The target was a Zn-dependent hydrolase from Bacillota.

Target sequence: MIVVVSINMKEFKIAAGPDIISRGFVYMRESGDLISEAQVLISKHLEKVLERKTNQWSEIKNEITETLAPFLYERTKRRPMILPIIMEI

Starting binder: SKAKAELAQELANGMLEVEDLAAELGIEPETAKDTPNTYVDKAEKVLNRFPVGGISAAAEAKEKKLISEELKKLINELKEEIKRIAKAQQ

Backbone model:
């Protein structure tokens, strides 16, 4: 499961995404509500991390993983590989 | 920039191919997770070499090509590493 998020590092804001891309775990078409809920949850947690004005990309990527993994397990009983990718804007 | 977004999509598509390969070879996500993360971190750095500020159209096209080639190389290296992991488990 790939998570792409665009971050403006000057303003410490999410510029786009998170975009959740997966083929082998969850069919995107059939799981639209699950993905939408995950995107909102990730955005909410990332906004809190970015309020700290961190330049530590590992902190941002860890927050994505630590937020998304329990959420997916509670809803699907699966623990997919989560690969966060930051695109700097 | 549109070019940077296209590179990010290329990387994401390449990582989907890696997931497909790992599934085909029967590798559990937990078994392989450190290896994909290492390659994704490298690819993320390559992707983010693309300039944040505007550059000329000629410079943009040149940089996009160079970064795309590096991303493809990293994705192919990761695919080969996934195959080695699968072989070692046999």
């Amino acid at each position: 499961m790939i998570v792409v998020v665009s971050i403006n590092m000057k303003e410490f804001k999410i510029a786009a995404g998170p975009d959740i891309i997966s083929r082998g775990f969850v069919y995107m078409r059939e799981s639209g509500d699950l993905i939408s809920e995950a995107q909102v949850l990730i955005s909410k947690h990332l906004e809190k991390v970015l309020e700290r004005k961190t330049n530590q990309w590992s902190e941002i990527k860890n927050e994505i993983t630590e937020t998304l993994a329990p959420f997916l397990y509670e809803r699907t009983k699966r623990r997919p590989m989560i690969l966060p990718i930051i695109m700097e804007i | 920039s549109k070019a940077k977004a296209e590179l990010a999509q290329e990387l994401a598509n390449g990582m989907l191919e890696v997931e497909d390969l790992a599934a085909e070879l029967g590798i559990e996500p937990e078994t392989a997770k450190d290896t994909p993360n290492t390659y994704v971190d490298k690819a993320e750095k390559v992707l983010n070499r693309f300039p944040v500020g505007g550059i000329s159209a000629a410079a943009e096209a040149k940089e996009k090509k160079l970064i795309s080639e590096e991303l493809k190389k990293l994705i192919n290296e990761l695919k080969e590493e996934i195959k080695r992991i699968a072989k070692a488990q046999q």

All structures and binding outcomes here were computed, not measured.

With L47Y/V52N, predicted binding dropped sharply. Y47 in binder helix 2 rested against target M87, which leucine had only grazed, but the polar loop residue N52 gave up valine's hydrophobic contact with target I89. Binder K4 also left M87. Neither mutation was kept.

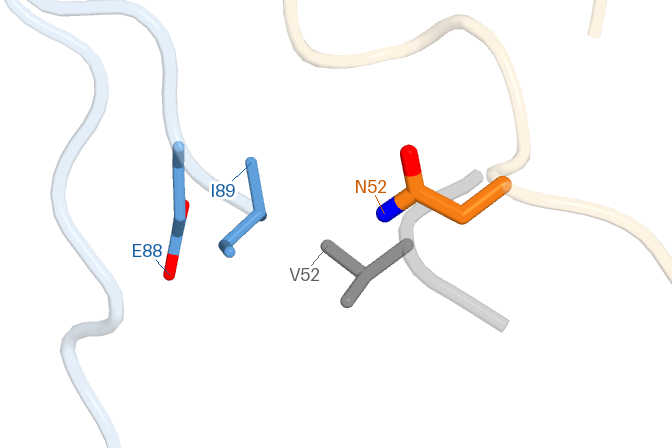
V52N beside target E88 and I89, with the old side chain gray, the new one orange and target residues blue. Here and below, any dashes link polar atoms that lie close in one sampled model; the discussion ignores those that don't recur across predictions.

Introducing E17D/K33Q improved predicted binding, giving a new best design so far. In helix 1, the shorter D17 formed a salt bridge with target R23 that glutamate had not. In helix 2, Q33 settled against target M81 and hydrogen-bonded to the I82 backbone, where lysine had hardly engaged. Either could have supplied the gain.

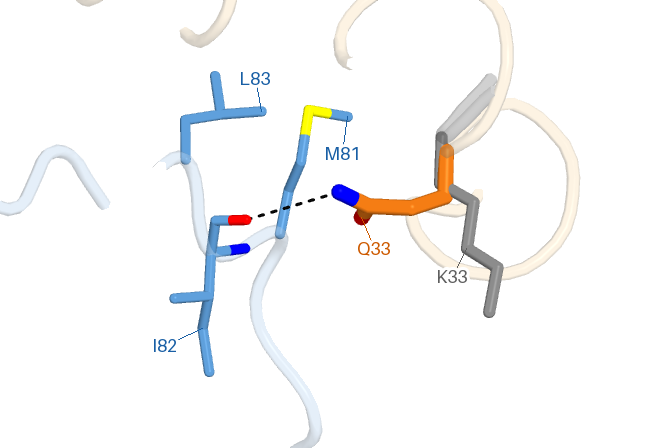
K33Q with target M81, I82 and L83.

The E19M/P36L variant was predicted to bind more tightly still and was carried forward. Position 19 in helix 1 traded a hydrogen bond to the target M1 backbone for contact with I2, M81 and L83, a hydrophobic patch that plausibly suited methionine. L36 in helix 2 kept proline's contact with target L83, though not M81.

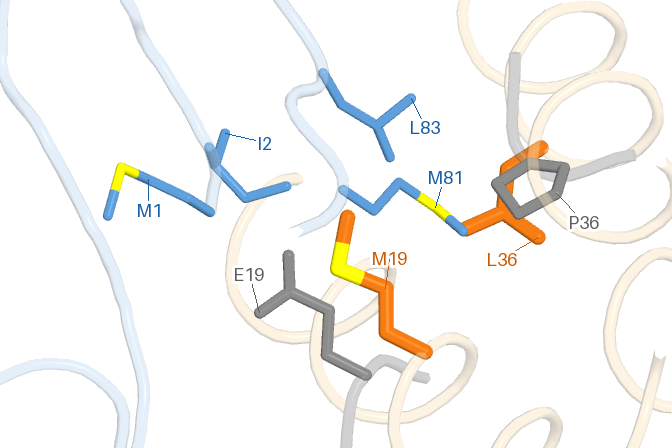
E19M and P36L with target M1, I2, M81 and L83.

A32V/E44W, both in helix 2, appeared to compromise modelled binding severely. Binder E44 had lain against target W57 and I86, hydrogen-bonded to the I86 backbone and paired with K61. Tryptophan reached further, to M87 and E88, but lost the salt bridge, a likely cost. V32, like alanine, only brushed target M81, and binder Q33 lost its contacts.

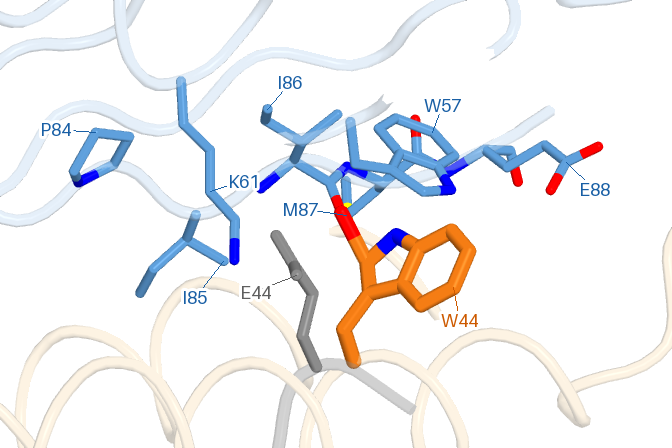
E44W with target W57, K61, I86, M87 and E88.

Predicted binding dropped with D17E/E44V. Binder E17 no longer held target R23, while V44 exchanged all of glutamate's contacts for one with target I85. Removing both salt bridges probably explained the decline.

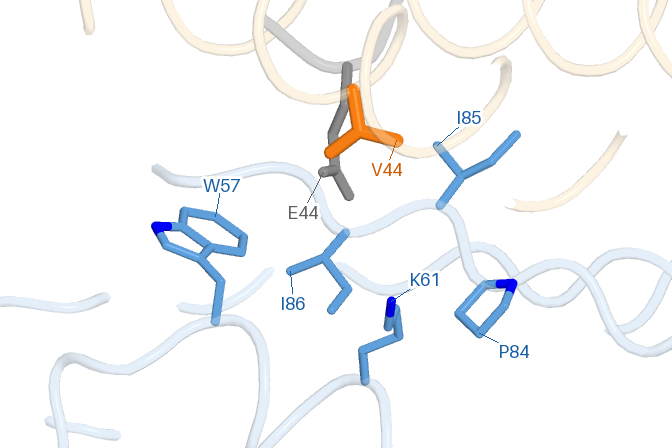
E44V with target W57, K61, I85 and I86.

Introducing A32F/Q33N/E44W/V52Q brought a steep decline in predicted binding. The binder could not be placed reliably, so its new contacts were unknown. The mutations had removed the acid facing target K61 and the valine against I89, but none could be singled out.

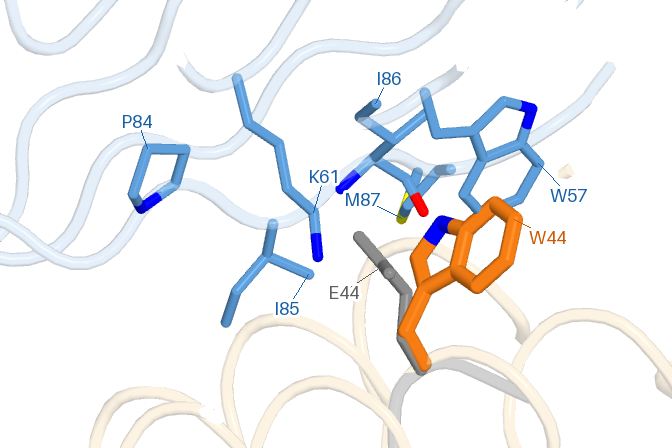
E44W near target W57, K61 and I86, with the variant laid onto the earlier design's pose.

The A8F/E44A variant was predicted to bind less tightly than the best design so far. F8 in helix 1 extended alanine's contact with target M87 to I85 and I86, but A44 retained only W57. The added hydrophobic surface apparently did not offset the lost salt bridge and backbone hydrogen bond.

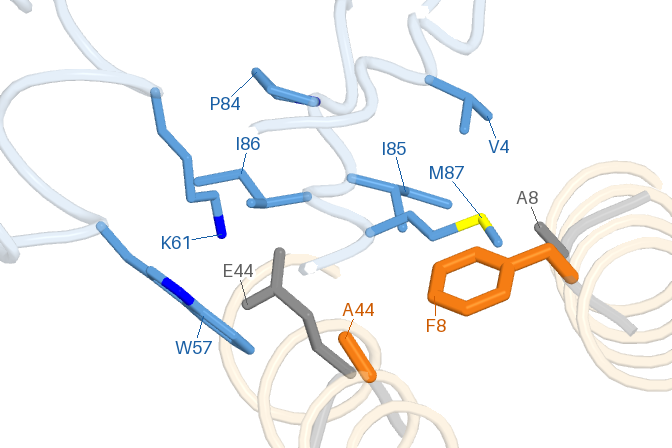
A8F and E44A with target W57, K61, I85, I86 and M87.

K2N/D20E/N37S/K64F appeared to boost modelled binding, and this variant became the best design so far. E20 in helix 1 kept aspartate's salt bridge to target R23. Binder positions 2 (helix 1) and 64 (helix 3) stayed off the interface, and 37 (helix 2) still just skimmed target L83. Binder L36 gained target M81, while M19 lost I2 and Q33 lost its hydrogen bond. The contacts did not explain the gain.

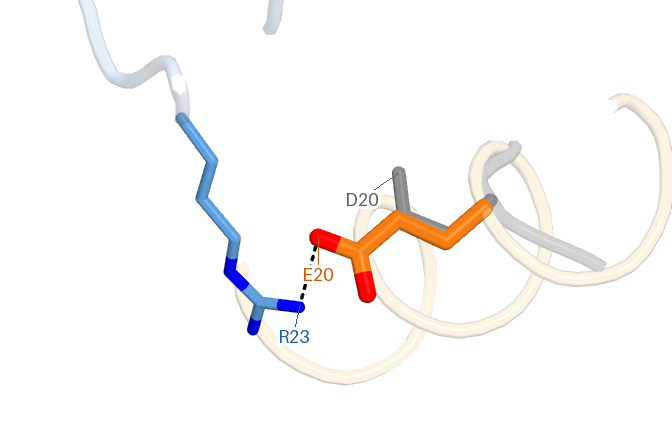
D20E with target R23.

With Q9R/L36I, predicted binding stayed level, and neither mutation was kept. Binder I36 covered target M81 and L83 as leucine had, suggesting that either aliphatic shape fitted. R9 in helix 1 lost only a marginal contact with target I21.

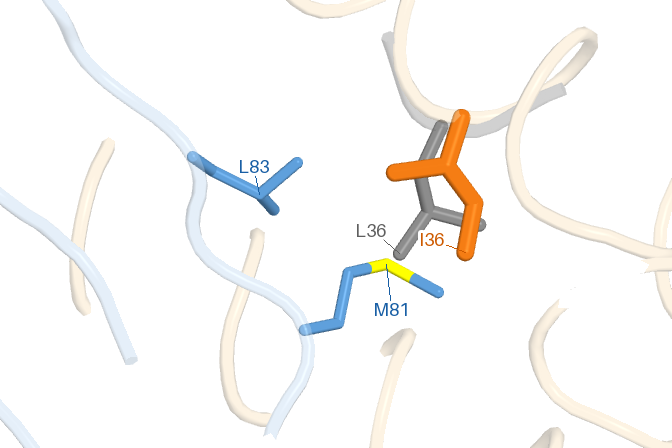
L36I with target M81 and L83.

Introducing K4R/D17E/M19A/E44Q lowered predicted binding. R4 in helix 1 preserved lysine's contacts with target M87 and the E88 backbone. However, E17 lost the R23 salt bridge, A19 was too short to cover target M81 and L83, and neutral Q44 offered K61 a hydrogen bond instead of an opposite charge. Each loss may have contributed.

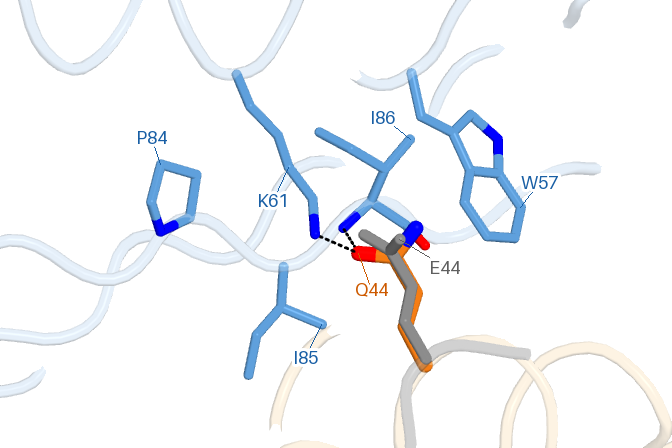
E44Q with target W57, K61, I85 and I86.

The K4M/L16F/A32G/E44M variant was expected to bind far less tightly. F16 in helix 1 met the same target residues as leucine: I2, I21, S22 and R23. Binder M4 let go of M87 and E88, and M44 touched only M87, so polar anchors vanished from both helices. G32 remained peripheral, though glycine can loosen a helix.

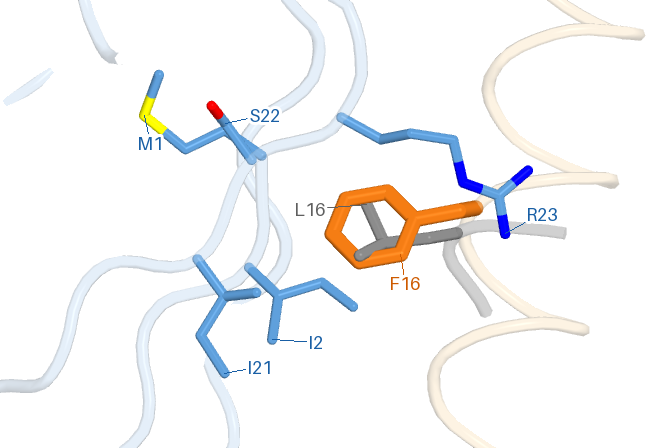
L16F with target I2, I21, S22 and R23.

A12I/N13E, both in helix 1, appeared neutral for predicted binding and were not retained. I12 reached beyond target I2 to V4 and I21, and E13 replaced a backbone hydrogen bond to target R23 with a salt bridge. Binder L16 lost I21, so some contact may simply have changed hands.

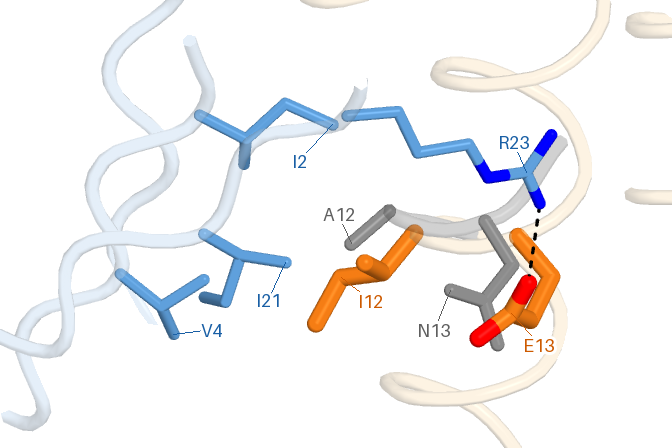
A12I and N13E with target I2, V4, I21 and R23.

Predicted binding fell steeply with A12L/E20Q/S37R/L47T. Binder L12 moved from target I2 to V4 and I21, uncharged Q20 lost R23, and binder N13 and L16 also shed contacts. R37 and T47 drew closer to target L83 and M87, respectively, which apparently could not make up for the disruption along helix 1.

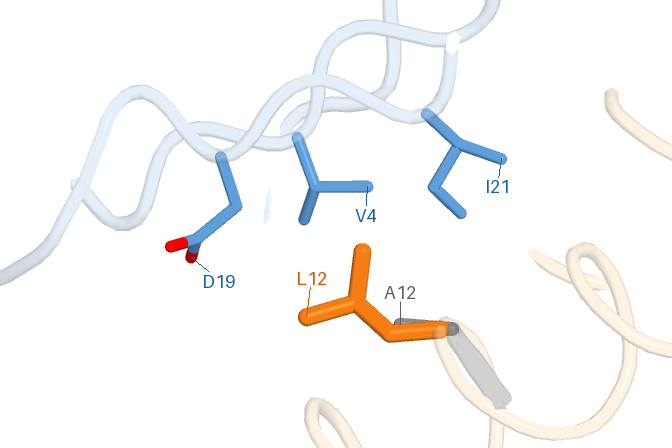
A12L near target V4, D19 and I21, with the old binder laid onto the new pose.

Introducing K4F/A5E/S37V/E44R brought a large decline in predicted binding. Binder F4 lay against target M87 and I89 but lost the E88 backbone hydrogen bond. E5 in helix 1 lost a faint touch on M87, and V37 stayed marginal. R44 gave up glutamate's polar bonds and put a positive charge near target K61, probably an unfavorable pairing.

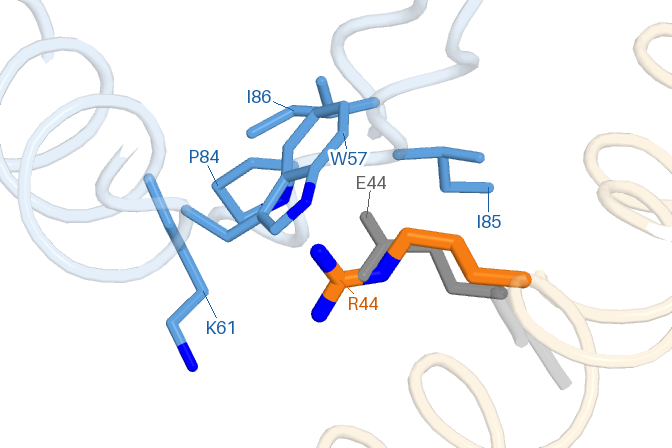
E44R with target W57, K61 and I86.

The N13F/E20D/L36M/D41N variant was predicted to bind about as tightly as the best design so far, and was set aside. Binder D20 kept target R23, M36 kept M81 and L83, and F13 swapped its R23 hydrogen bond for contact with I21. N41 in helix 2 reduced a salt bridge with target K61 to a hydrogen bond, perhaps tolerated because binder E44 still supplied a charge.

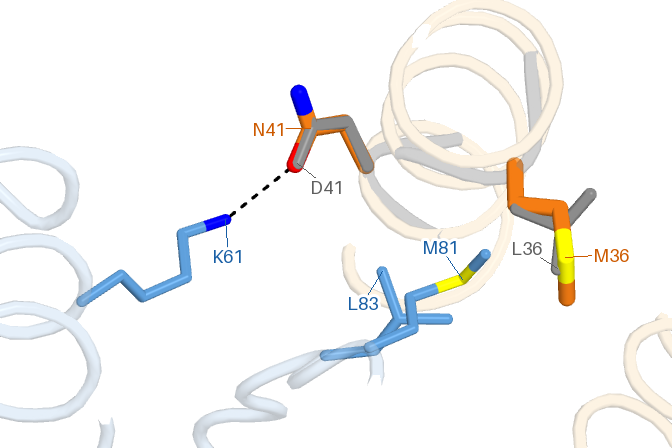
L36M and D41N with target K61, M81 and L83.

A32P/L47I appeared to compromise modelled binding. Binder I47 met target M87 more closely than leucine had, while P32 remained at the edge of M81. Binder L16 lost target I21 and S22, and N48 lost W57. Proline might have distorted helix 2, but other replacements at both positions had also accompanied declines, leaving the cause open.

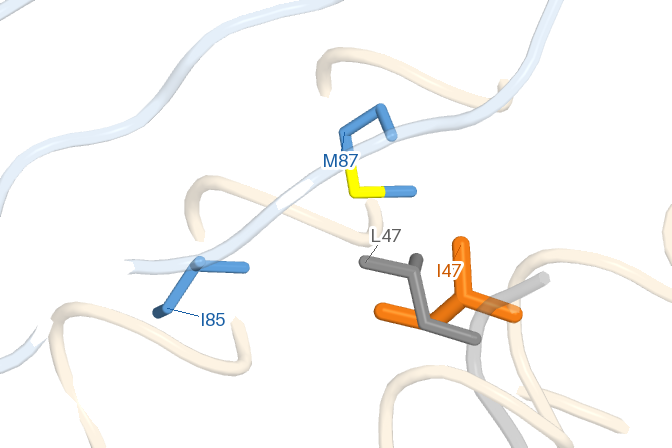
L47I with target I85 and M87.

With Q33R/V40T, predicted binding held level, and the pair was dropped. Binder R33 lay against target M81 as glutamine had. T40 in helix 2, similar in shape to valine, shifted from target L83 to I85, apparently an even trade.

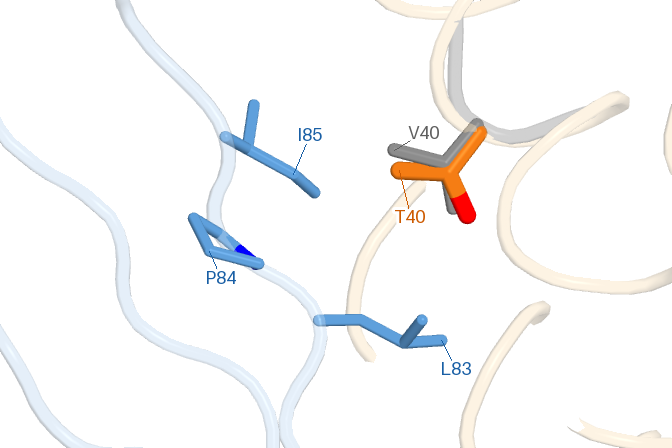
V40T with target L83, P84 and I85.

Introducing Q9L/Q33N produced no real shift in predicted binding, and neither was kept. Binder L9 still only grazed target I21, and N33 maintained contact with M81, suggesting that position 33 accepted polar side chains of different lengths.

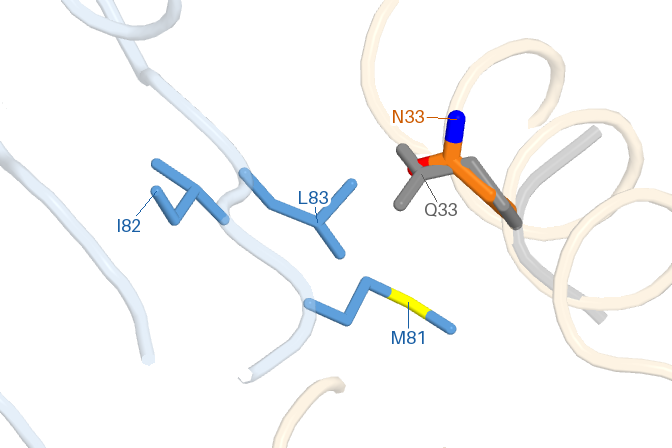
Q33N with target M81, I82 and L83.

The best design overall carried K2N/E17D/E19M/D20E/K33Q/P36L/N37S/K64F. It was predicted to bind far better than the start, with a confidently modelled interface.

Final binder: SNAKAELAQELANGMLDVMELAAELGIEPETAQDTLSTYVDKAEKVLNRFPVGGISAAAEAKEFKLISEELKKLINELKEEIKRIAKAQQ

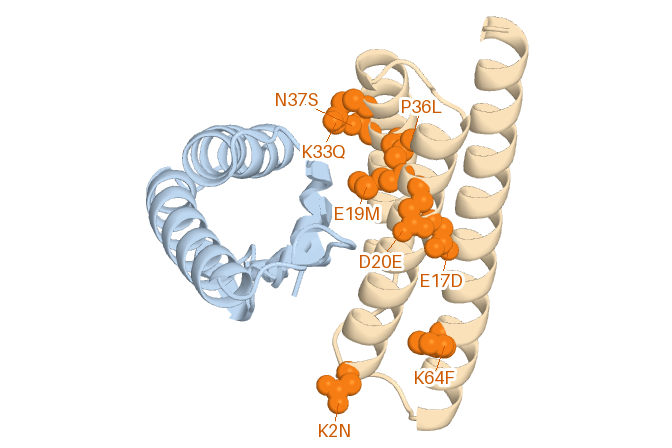
The final complex, with the target pale blue, the binder pale orange and side chains that differ from the start as orange spheres.

The predictions favored a binder that covered the target's hydrophobic strands and placed acids beside its basic residues. Binder E44 stood out, pairing with target K61 while contacting W57 and the I86 backbone. Every variant replacing it fared worse, although each also carried other mutations. Facing target R23, the predictions favored aspartate over glutamate at binder position 17, and either acid at 20.

For hydrophobic cover, they favored binder M19 and leucine, isoleucine or methionine at 36 over target M81 and L83. Binder L16 on target I2 and I21, L11 on I85 and V52 on I89 completed that surface, while K4 and N48 hydrogen-bonded to the target backbone at E88. Binder positions 9, 13, 33, 40 and 41 tolerated the later substitutions tried. The predictions argued against removing the charge at 20 or 44, making 4 hydrophobic or 52 polar, and, less clearly, replacing A32 or L47. Extra bulk or extra contact alone was no guide to better predicted binding.